The target is elongation factor 1-beta from a Thermoprotei archaeon.

Target sequence: MSGGRVLVVVKVYPESPEVSIEDLIERIKSVLPQNISLEKSEIEEIGFGIKILRAYIVMPEEYEGGTSDIENKLLSTEGVSQIEIEYVTRLPS

Starting nanobody, numbered sequentially along the chain: QVQLQESGGGLVQAGDSLRLSCAASGRIPSNNIVGWFRQAPGKEREFVAASYRPNFAADSVKGRFTISRNNAKNTVYLQMNSLKPEDTAVYYCVAGEREYDDDTGGYTLIEYWGQGTQVTVSS

Here is the predicted structure of the unmutated complex.
């Protein structure tokens, strides 16, 4: 039975502390395909006033390219320097 | 408790390079942020650069200053190239620590500051 969903939780590191996390959120929404959604955003303070984004992304389990495609889309987003997948889990159907 | 000691400051000409060092009295875990702030006369302290997972730099020094760390030696470095008179300041090494409290599920952020080292860039 197809139709499973996967939650990917990823940390997104801005290029500099001056990059607005709110702007990053909007840019990420614009690069994600229609069948992939940014369901939740959290701001993590790591010290020195520097903030990073923890993004909760839901995608189909059968998505072509898997998480690697999402990683590439996020890395190509303006203002993003690095991403780190924190965990991946299957959602109840 | 971590003690931080900076060195490598001095008087240089515009366009010169300097390398600052920061020795820590104990190990700084790799998942703790370390970095540099600076304070020019009559101004507030401002962020310069940090090392966490990726490196971070203030826009004013991006491309000119590079932070690095040697965890085996408990040392943090700031390589400063193409120095400008505007870079004149006391430079502070700063280490951050996050203490997780299981009872609250939250973190407390603690900062340890060095004494500072003077960098003066003349035209």

All structures and effects described here are computed predictions, with no binding measurements behind them.

The first mutant carries P54K in CDR2 and V94F in CDR3 of the nanobody, and predicted binding is essentially unchanged. Lysine keeps the proline's contacts with target Y13 and Q82 and also reaches E84, while phenylalanine lies against target F48 as valine did. The binder shifts, gaining contacts with target E15, S16 and E44 but giving up others, including that of its A50 with target F48. These changes may cancel out, and the starting sequence remains the working design.

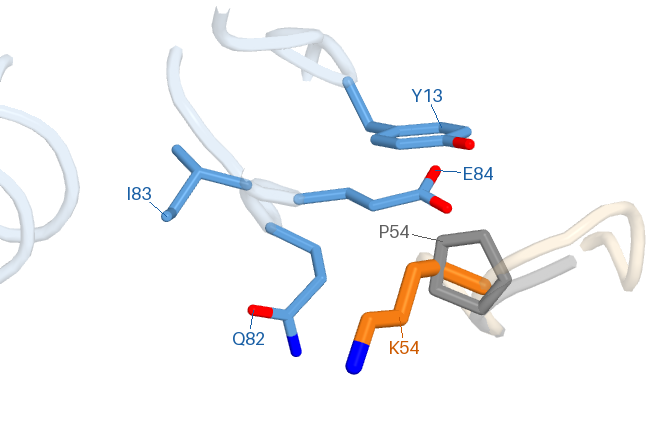
P54K near target Y13, Q82 and E84, with the old binder laid onto the new pose, the old side chain gray, the new one orange and target residues blue. Each close-up shows one of several predicted models, with close polar atoms joined by dashes; the description keeps to bonds found in a majority of the models.

Pairing P54R with F56I in CDR2 is expected to reduce affinity greatly. In the working design, P54 rests on target Y13 and Q82, and F56 on target P14, I46 and I50. The mutant cannot be placed reliably on the target, so there are no new contacts to explain the loss. The pair is dropped.

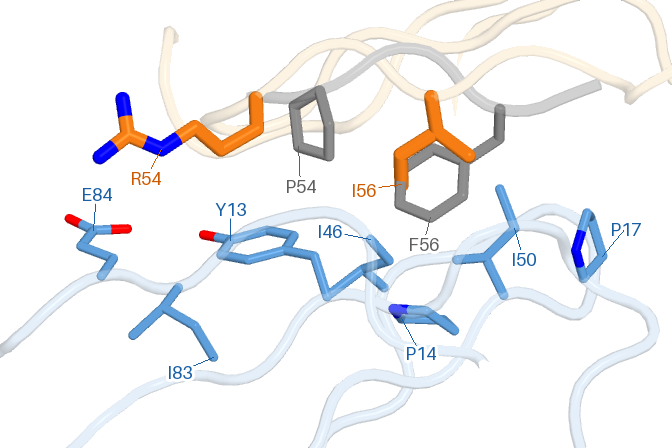
F56I and P54R with target Y13, P14, I46, I50 and E84.

I33L in CDR1, together with A57F in CDR2, is predicted to be helpful. Leucine touches the same target residues as isoleucine, I46, G47 and F48, and position 57 only grazes the target loop around S16 and P17 before and after. A subtly better hydrophobic fit is possible, but the contacts show no clear cause. Both mutations enter the working design.

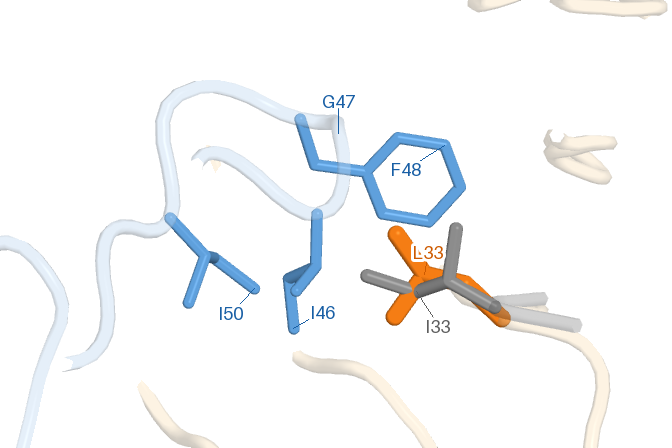
I33L beside target I46, G47, F48 and I50.

The next mutant combines K53R's reverse, R53K, with P54A and F56I in CDR2 and L109H in CDR3, and predicted binding is improved. K53 preserves the packing on target Y13 and the salt bridge to E84, and A54 still meets target Y13 and Q82. I56 keeps target I50 but trades P14 and I46 for S16 and P17, while position 109 moves from target E45 to I46 and G47. Backbone hydrogen bonds also appear, from binder N55 to target S81 and from binder F57 to target E15 and S16. Removing a rigid proline and a bulky ring may let CDR2 settle closer, although no single mutation can be credited. All four are carried forward.

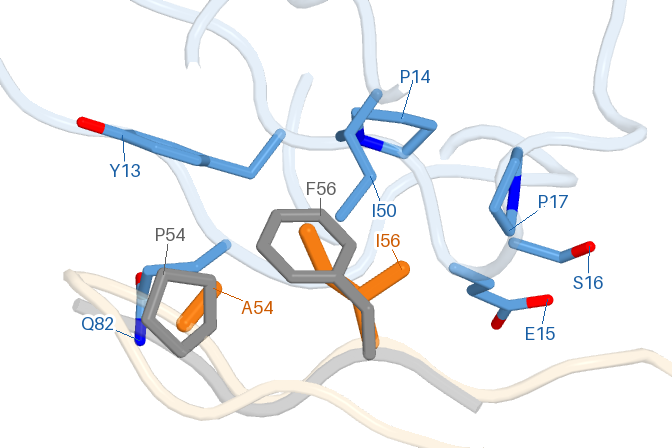
F56I and P54A with target Y13, S16, P17, I50 and Q82.

With I56Y and H109F, the design is far inferior by the score. Tyrosine contacts target I46 and I50 but leaves S16 and P17, and the backbone hydrogen bonds of binder N55 and F57 disappear. F109 retains target I46 and G47 and adds E45. Since the losses cluster in CDR2, the larger ring at 56 plausibly displaces that loop. Neither mutation is kept.

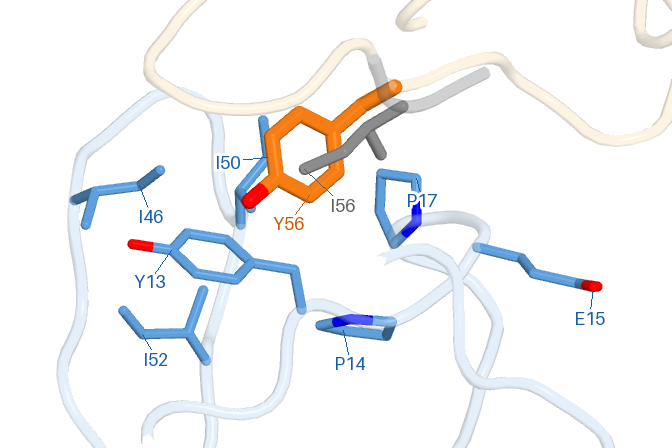
I56Y among target P14, E15, P17, I46 and I50.

The combination L33F, I56L, D59G and V94T is predicted to be very harmful and is set aside. Binder L33 and V94 normally flank target F48, I56 lies on target S16, P17 and I50, and D59 hydrogen-bonds to target S16 and E18. Both sides of the interface are thus altered at once, and no trustworthy complex emerges to show which change matters.

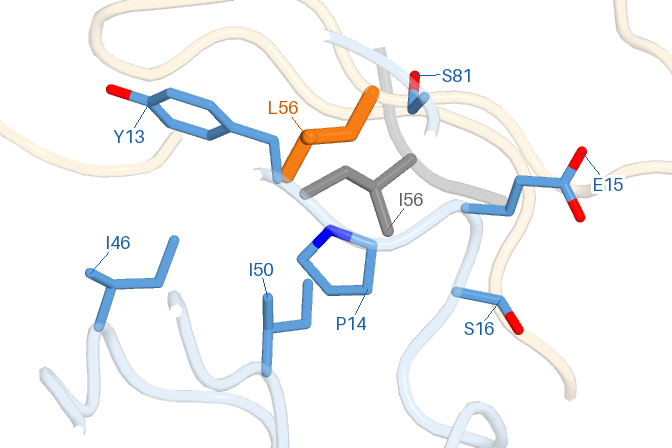
I56L with target P14, S16, I46 and I50.

Predicted binding is sharply reduced by K53F and F57H. F53 still lies against target Y13 and touches Q82 and E84, but a neutral ring cannot form the lysine's salt bridge. H57 loses the backbone hydrogen bonds to target E15 and S16. Farther away, binder F47 and A50 release target F48 as binder W113 meets it, suggesting that the whole nanobody sits differently. The working design stays as it is.

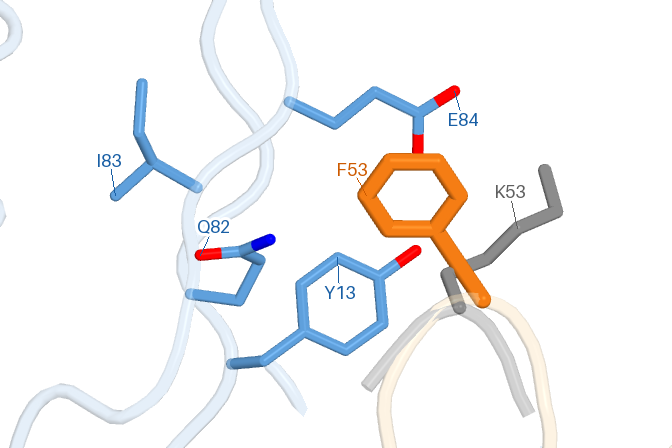
K53F beside target Y13, Q82 and E84.

A mutant with L33D and G35T in CDR1 and K53S and D59P in CDR2 is expected to lose much of its affinity. Its position on the target is uncertain, so only the old contacts offer clues. Aspartate puts a charge where leucine covered target F48, serine is probably too short to reach target E84, and proline removes a polar side chain beside target S16 and E18. None is retained.

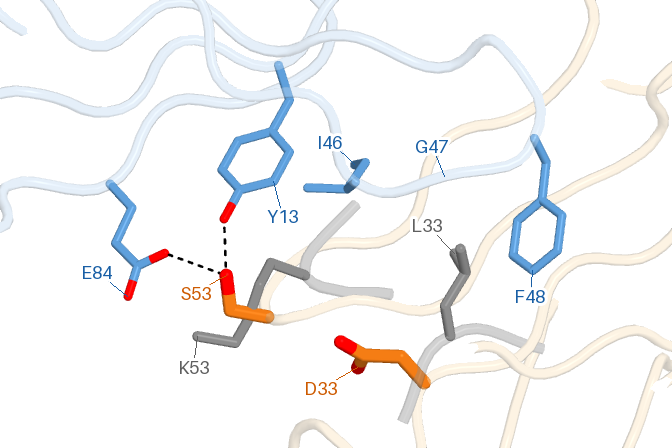
K53S and L33D with target Y13, G47, F48 and E84.

In CDR3, G96L with H109L is predicted to be harmful. L96 packs against target F48, which glycine hardly reached. However, L109 makes no lasting contact where histidine met target I46 and G47, and binder E111 comes away from target F48. The added packing apparently fails to repay these losses, and the pair is discarded.

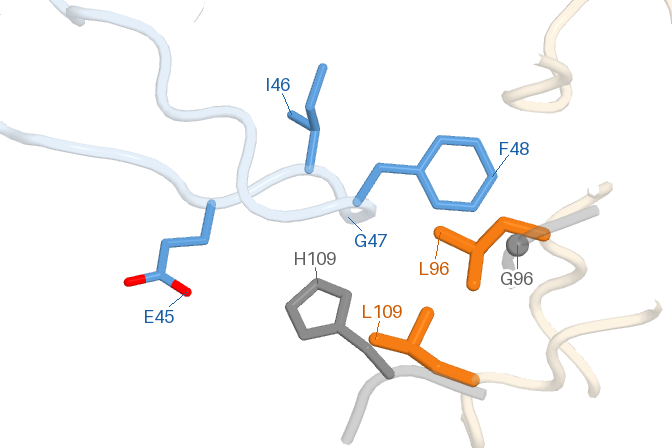
G96L and H109L along target E45, I46, G47 and F48.

Introducing Y52D, I56F, V94N and R98K greatly reduces predicted binding. The mutations remove the binder ring that covers target Y13 and I46, enlarge the side chain next to target I50, put a polar amide beside target F48 and shorten the partner of target E44. Any of these could contribute, but the mutant has no dependable bound structure. It is not adopted.

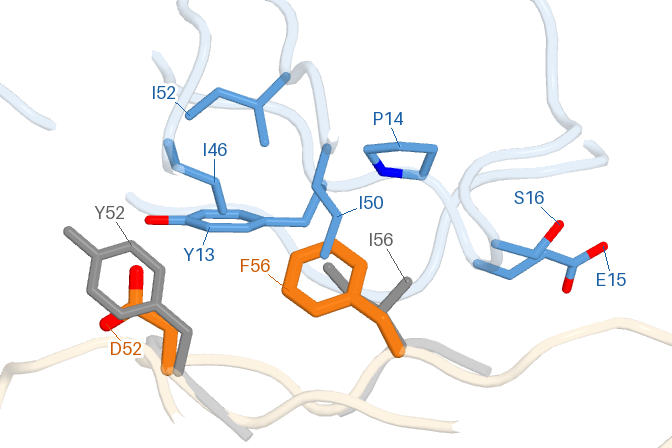
I56F and Y52D with target Y13, P14, I46 and I50.

The CDR2 mutant K53R, N55L is inferior by the score. Locally little changes: arginine keeps the contact with target Y13 and the salt bridge to E84, and L55 still bonds to target S81 through its backbone. Elsewhere, binder L33 loses target G47, and binder F47 and A50 lose target F48. This may outweigh a new hydrogen bond from binder H109 to the target E45 backbone and a contact between binder W113 and target F48. The working design is unchanged.

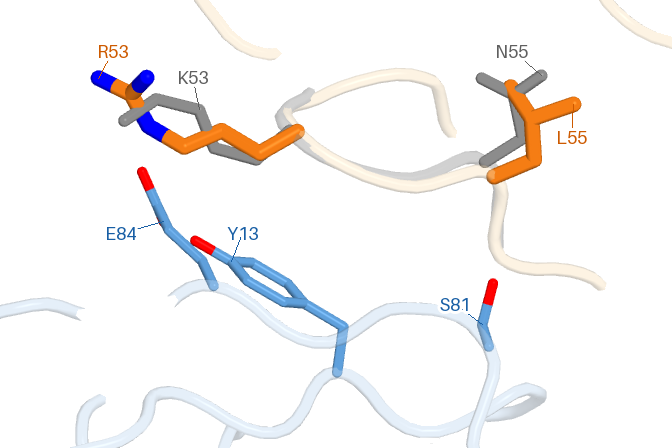
K53R and N55L near target Y13, S81 and E84.

L33M and R98Y together are expected to reduce affinity substantially. Methionine stays on target F48 and exchanges G47 for I46. Tyrosine gives up the arginine's salt bridge to target E44 and only brushes the neighboring strand, while binder H109 loses target I46. A looser CDR3 with nothing gained in return is one plausible cause. Both mutations are left behind.

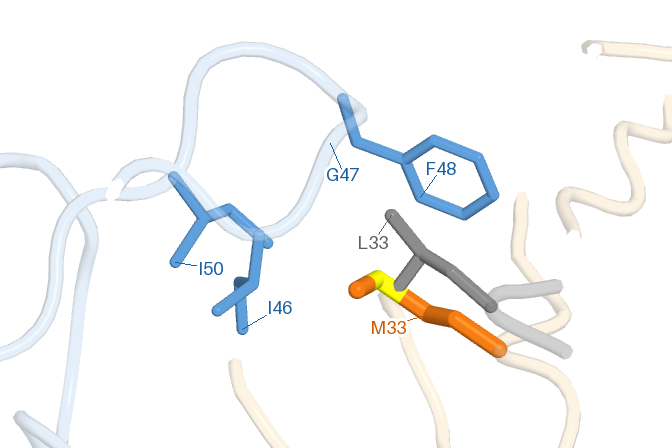
L33M beside target I46, G47 and F48.

Predicted binding is reduced when V34W, I56M, V94M and H109M are made together. W34 finds no stable partner, M56 keeps target I50 but swaps S16 and P17 for E15, and M94 and M109 retain the contacts of their predecessors. Around target F48, binder E111 gains a hydrogen bond to the backbone and W113 a contact, while binder F47 and A50 withdraw. This rearrangement seems to be a poor exchange, and the mutant is dropped.

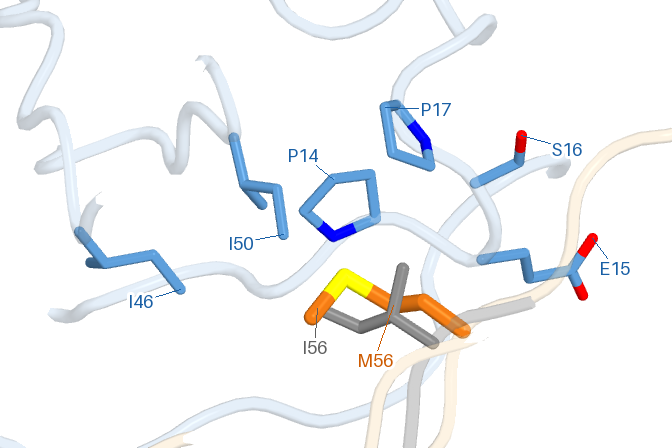
I56M with target E15, S16, P17 and I50.

The set G35D, A54I, V94T and E111G is far inferior by the score and is not kept. Binder G35, V94 and E111 all border target F48, and A54 sits against target Y13 and Q82. Adding polar groups and removing packing around the F48 ring would be unfavorable in principle, though no reliable complex is available to confirm this.

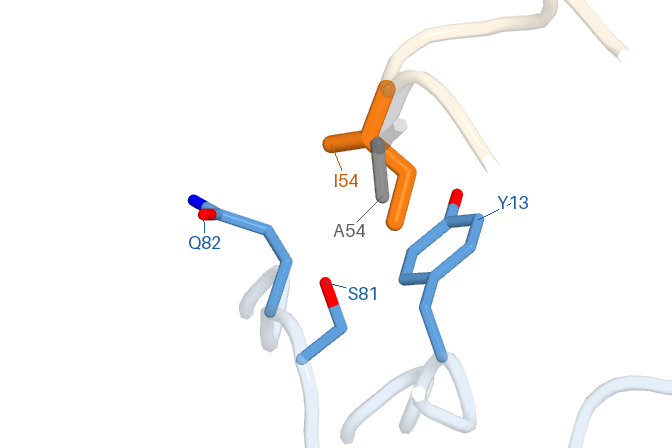
A54I near target Y13, S81 and Q82.

N55L, now joined by A95V, G96Q and G106S in CDR3, is expected to enhance affinity. L55 maintains the backbone bond to target S81, and neither V95 nor S106 engages the target consistently. Q96 packs against target F48 and hydrogen-bonds to the backbone of target I46, which the leucine side chain tried earlier could not do. This may explain the gain, although the mutation is not tested alone. Binder R98 loses its salt bridge to target E44, and binder H109 leaves target I46 and G47, so those contacts appear dispensable here. All four mutations join the working design.

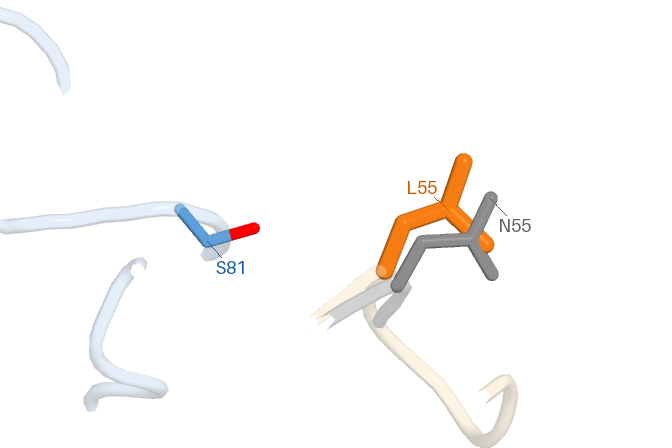
N55L beside target S81.

G35S, I56Y, F57W and A58E are predicted to be strongly harmful as a group. Larger rings replace I56 and F57, which fit against the target loop from E15 to P17, and E58 brings a negative charge near target E18. Crowding and repulsion are reasonable guesses, but the binding mode is unresolved. The group is rejected.

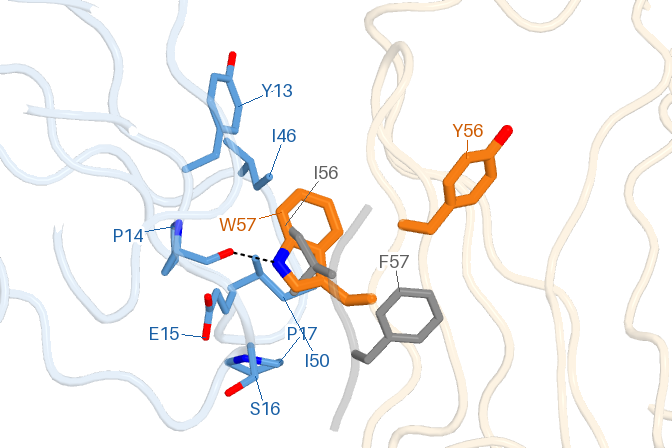
F57W and I56Y with target E15, S16, P17 and I50.

With G35I and Y52W, predicted binding is greatly reduced. Binder G35 lies at the edge of target F48, and binder Y52 rests on target Y13 and I46. Both replacements add bulk where there may be little room, and the mutant finds no convincing placement. The working design keeps G35 and Y52.

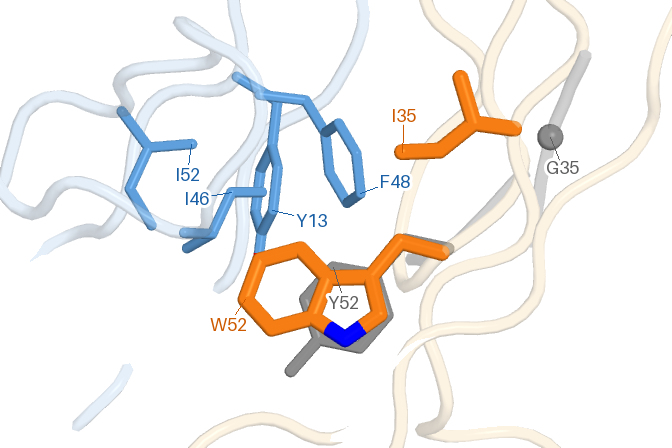
Y52W and G35I with target Y13, I46 and F48.

The mutant carrying P29S in CDR1 and D59Y in CDR2 is superior by the score. Position 29 has no persistent target contact in either form. D59 hydrogen-bonded to target S16 but held its negative charge close to target E18. Tyrosine removes that charge, keeps the backbone bond to E18, hydrogen-bonds to target E15 and spreads over E15, S16, E18 and V19. Binder K62 also reaches target E15. Less repulsion and broader packing probably outweigh the loss of binder K53's salt bridge to target E84 and binder A54's contact with target Q82. Both mutations are kept.

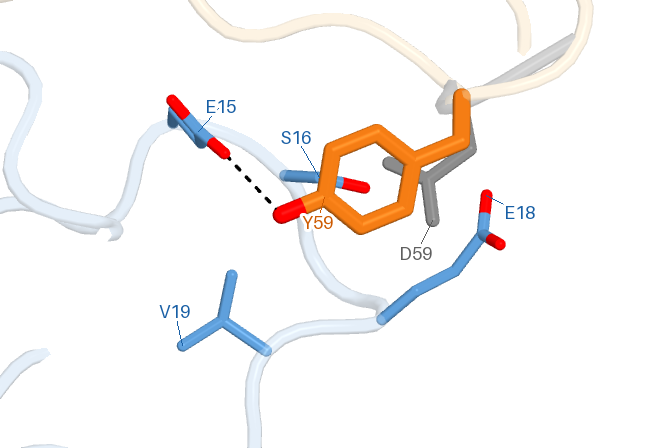
D59Y against target E15, S16, E18 and V19.

This working design is the best overall, with a confidently modelled interface and predicted binding far better than at the start.

Final sequence: QVQLQESGGGLVQAGDSLRLSCAASGRISSNNLVGWFRQAPGKEREFVAASYKALIFAYSVKGRFTISRNNAKNTVYLQMNSLKPEDTAVYYCVVQEREYDDDTGSYTHIEYWGQGTQVTVSS

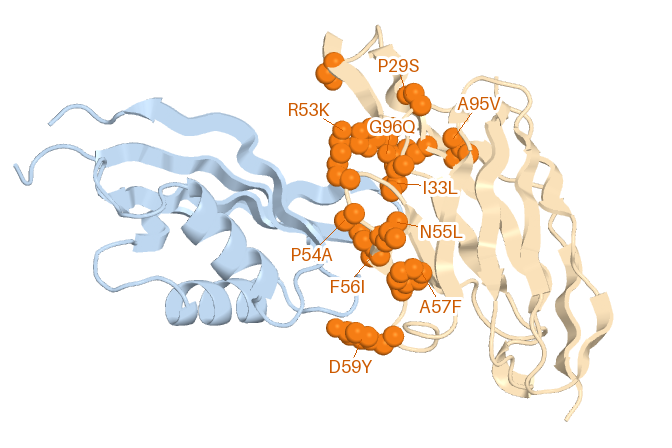
The whole final complex, with the target pale blue, the binder pale orange and side chains that differ from the start shown as orange spheres.

The predictions favor a binder that encloses target F48 with largely nonpolar surface, supplied here by L33, F37, F47, A50 and V94 and completed by Q96 and E111. At binder position 96, they favor a side chain that can both pack and hydrogen-bond to the target backbone. Target Y13 is covered by an aromatic Y52, a long K53 and a small A54. Along the acidic target loop from E15 to V19, the preferred binder has isoleucine at 56, backbone hydrogen bonds from F57, a neutral tyrosine at 59 and a lysine at 62 that pairs with target E15. Binder position 55 holds target S81 through its backbone, with either asparagine or leucine.

What to avoid is less certain, because every mutant carries several changes. Poor predictions accompany every replacement of binder G35 or Y52, polar residues at 33 or 94, and every departure from I56 once it is in place. They also accompany shifts that pull binder F47 and A50 together off target F48, or that break the CDR2 backbone bonds. The salt bridges to target E44 and E84 can be traded for other contacts, so the predictions favor preserving the enclosure of target F48 and the close fit of CDR2 first.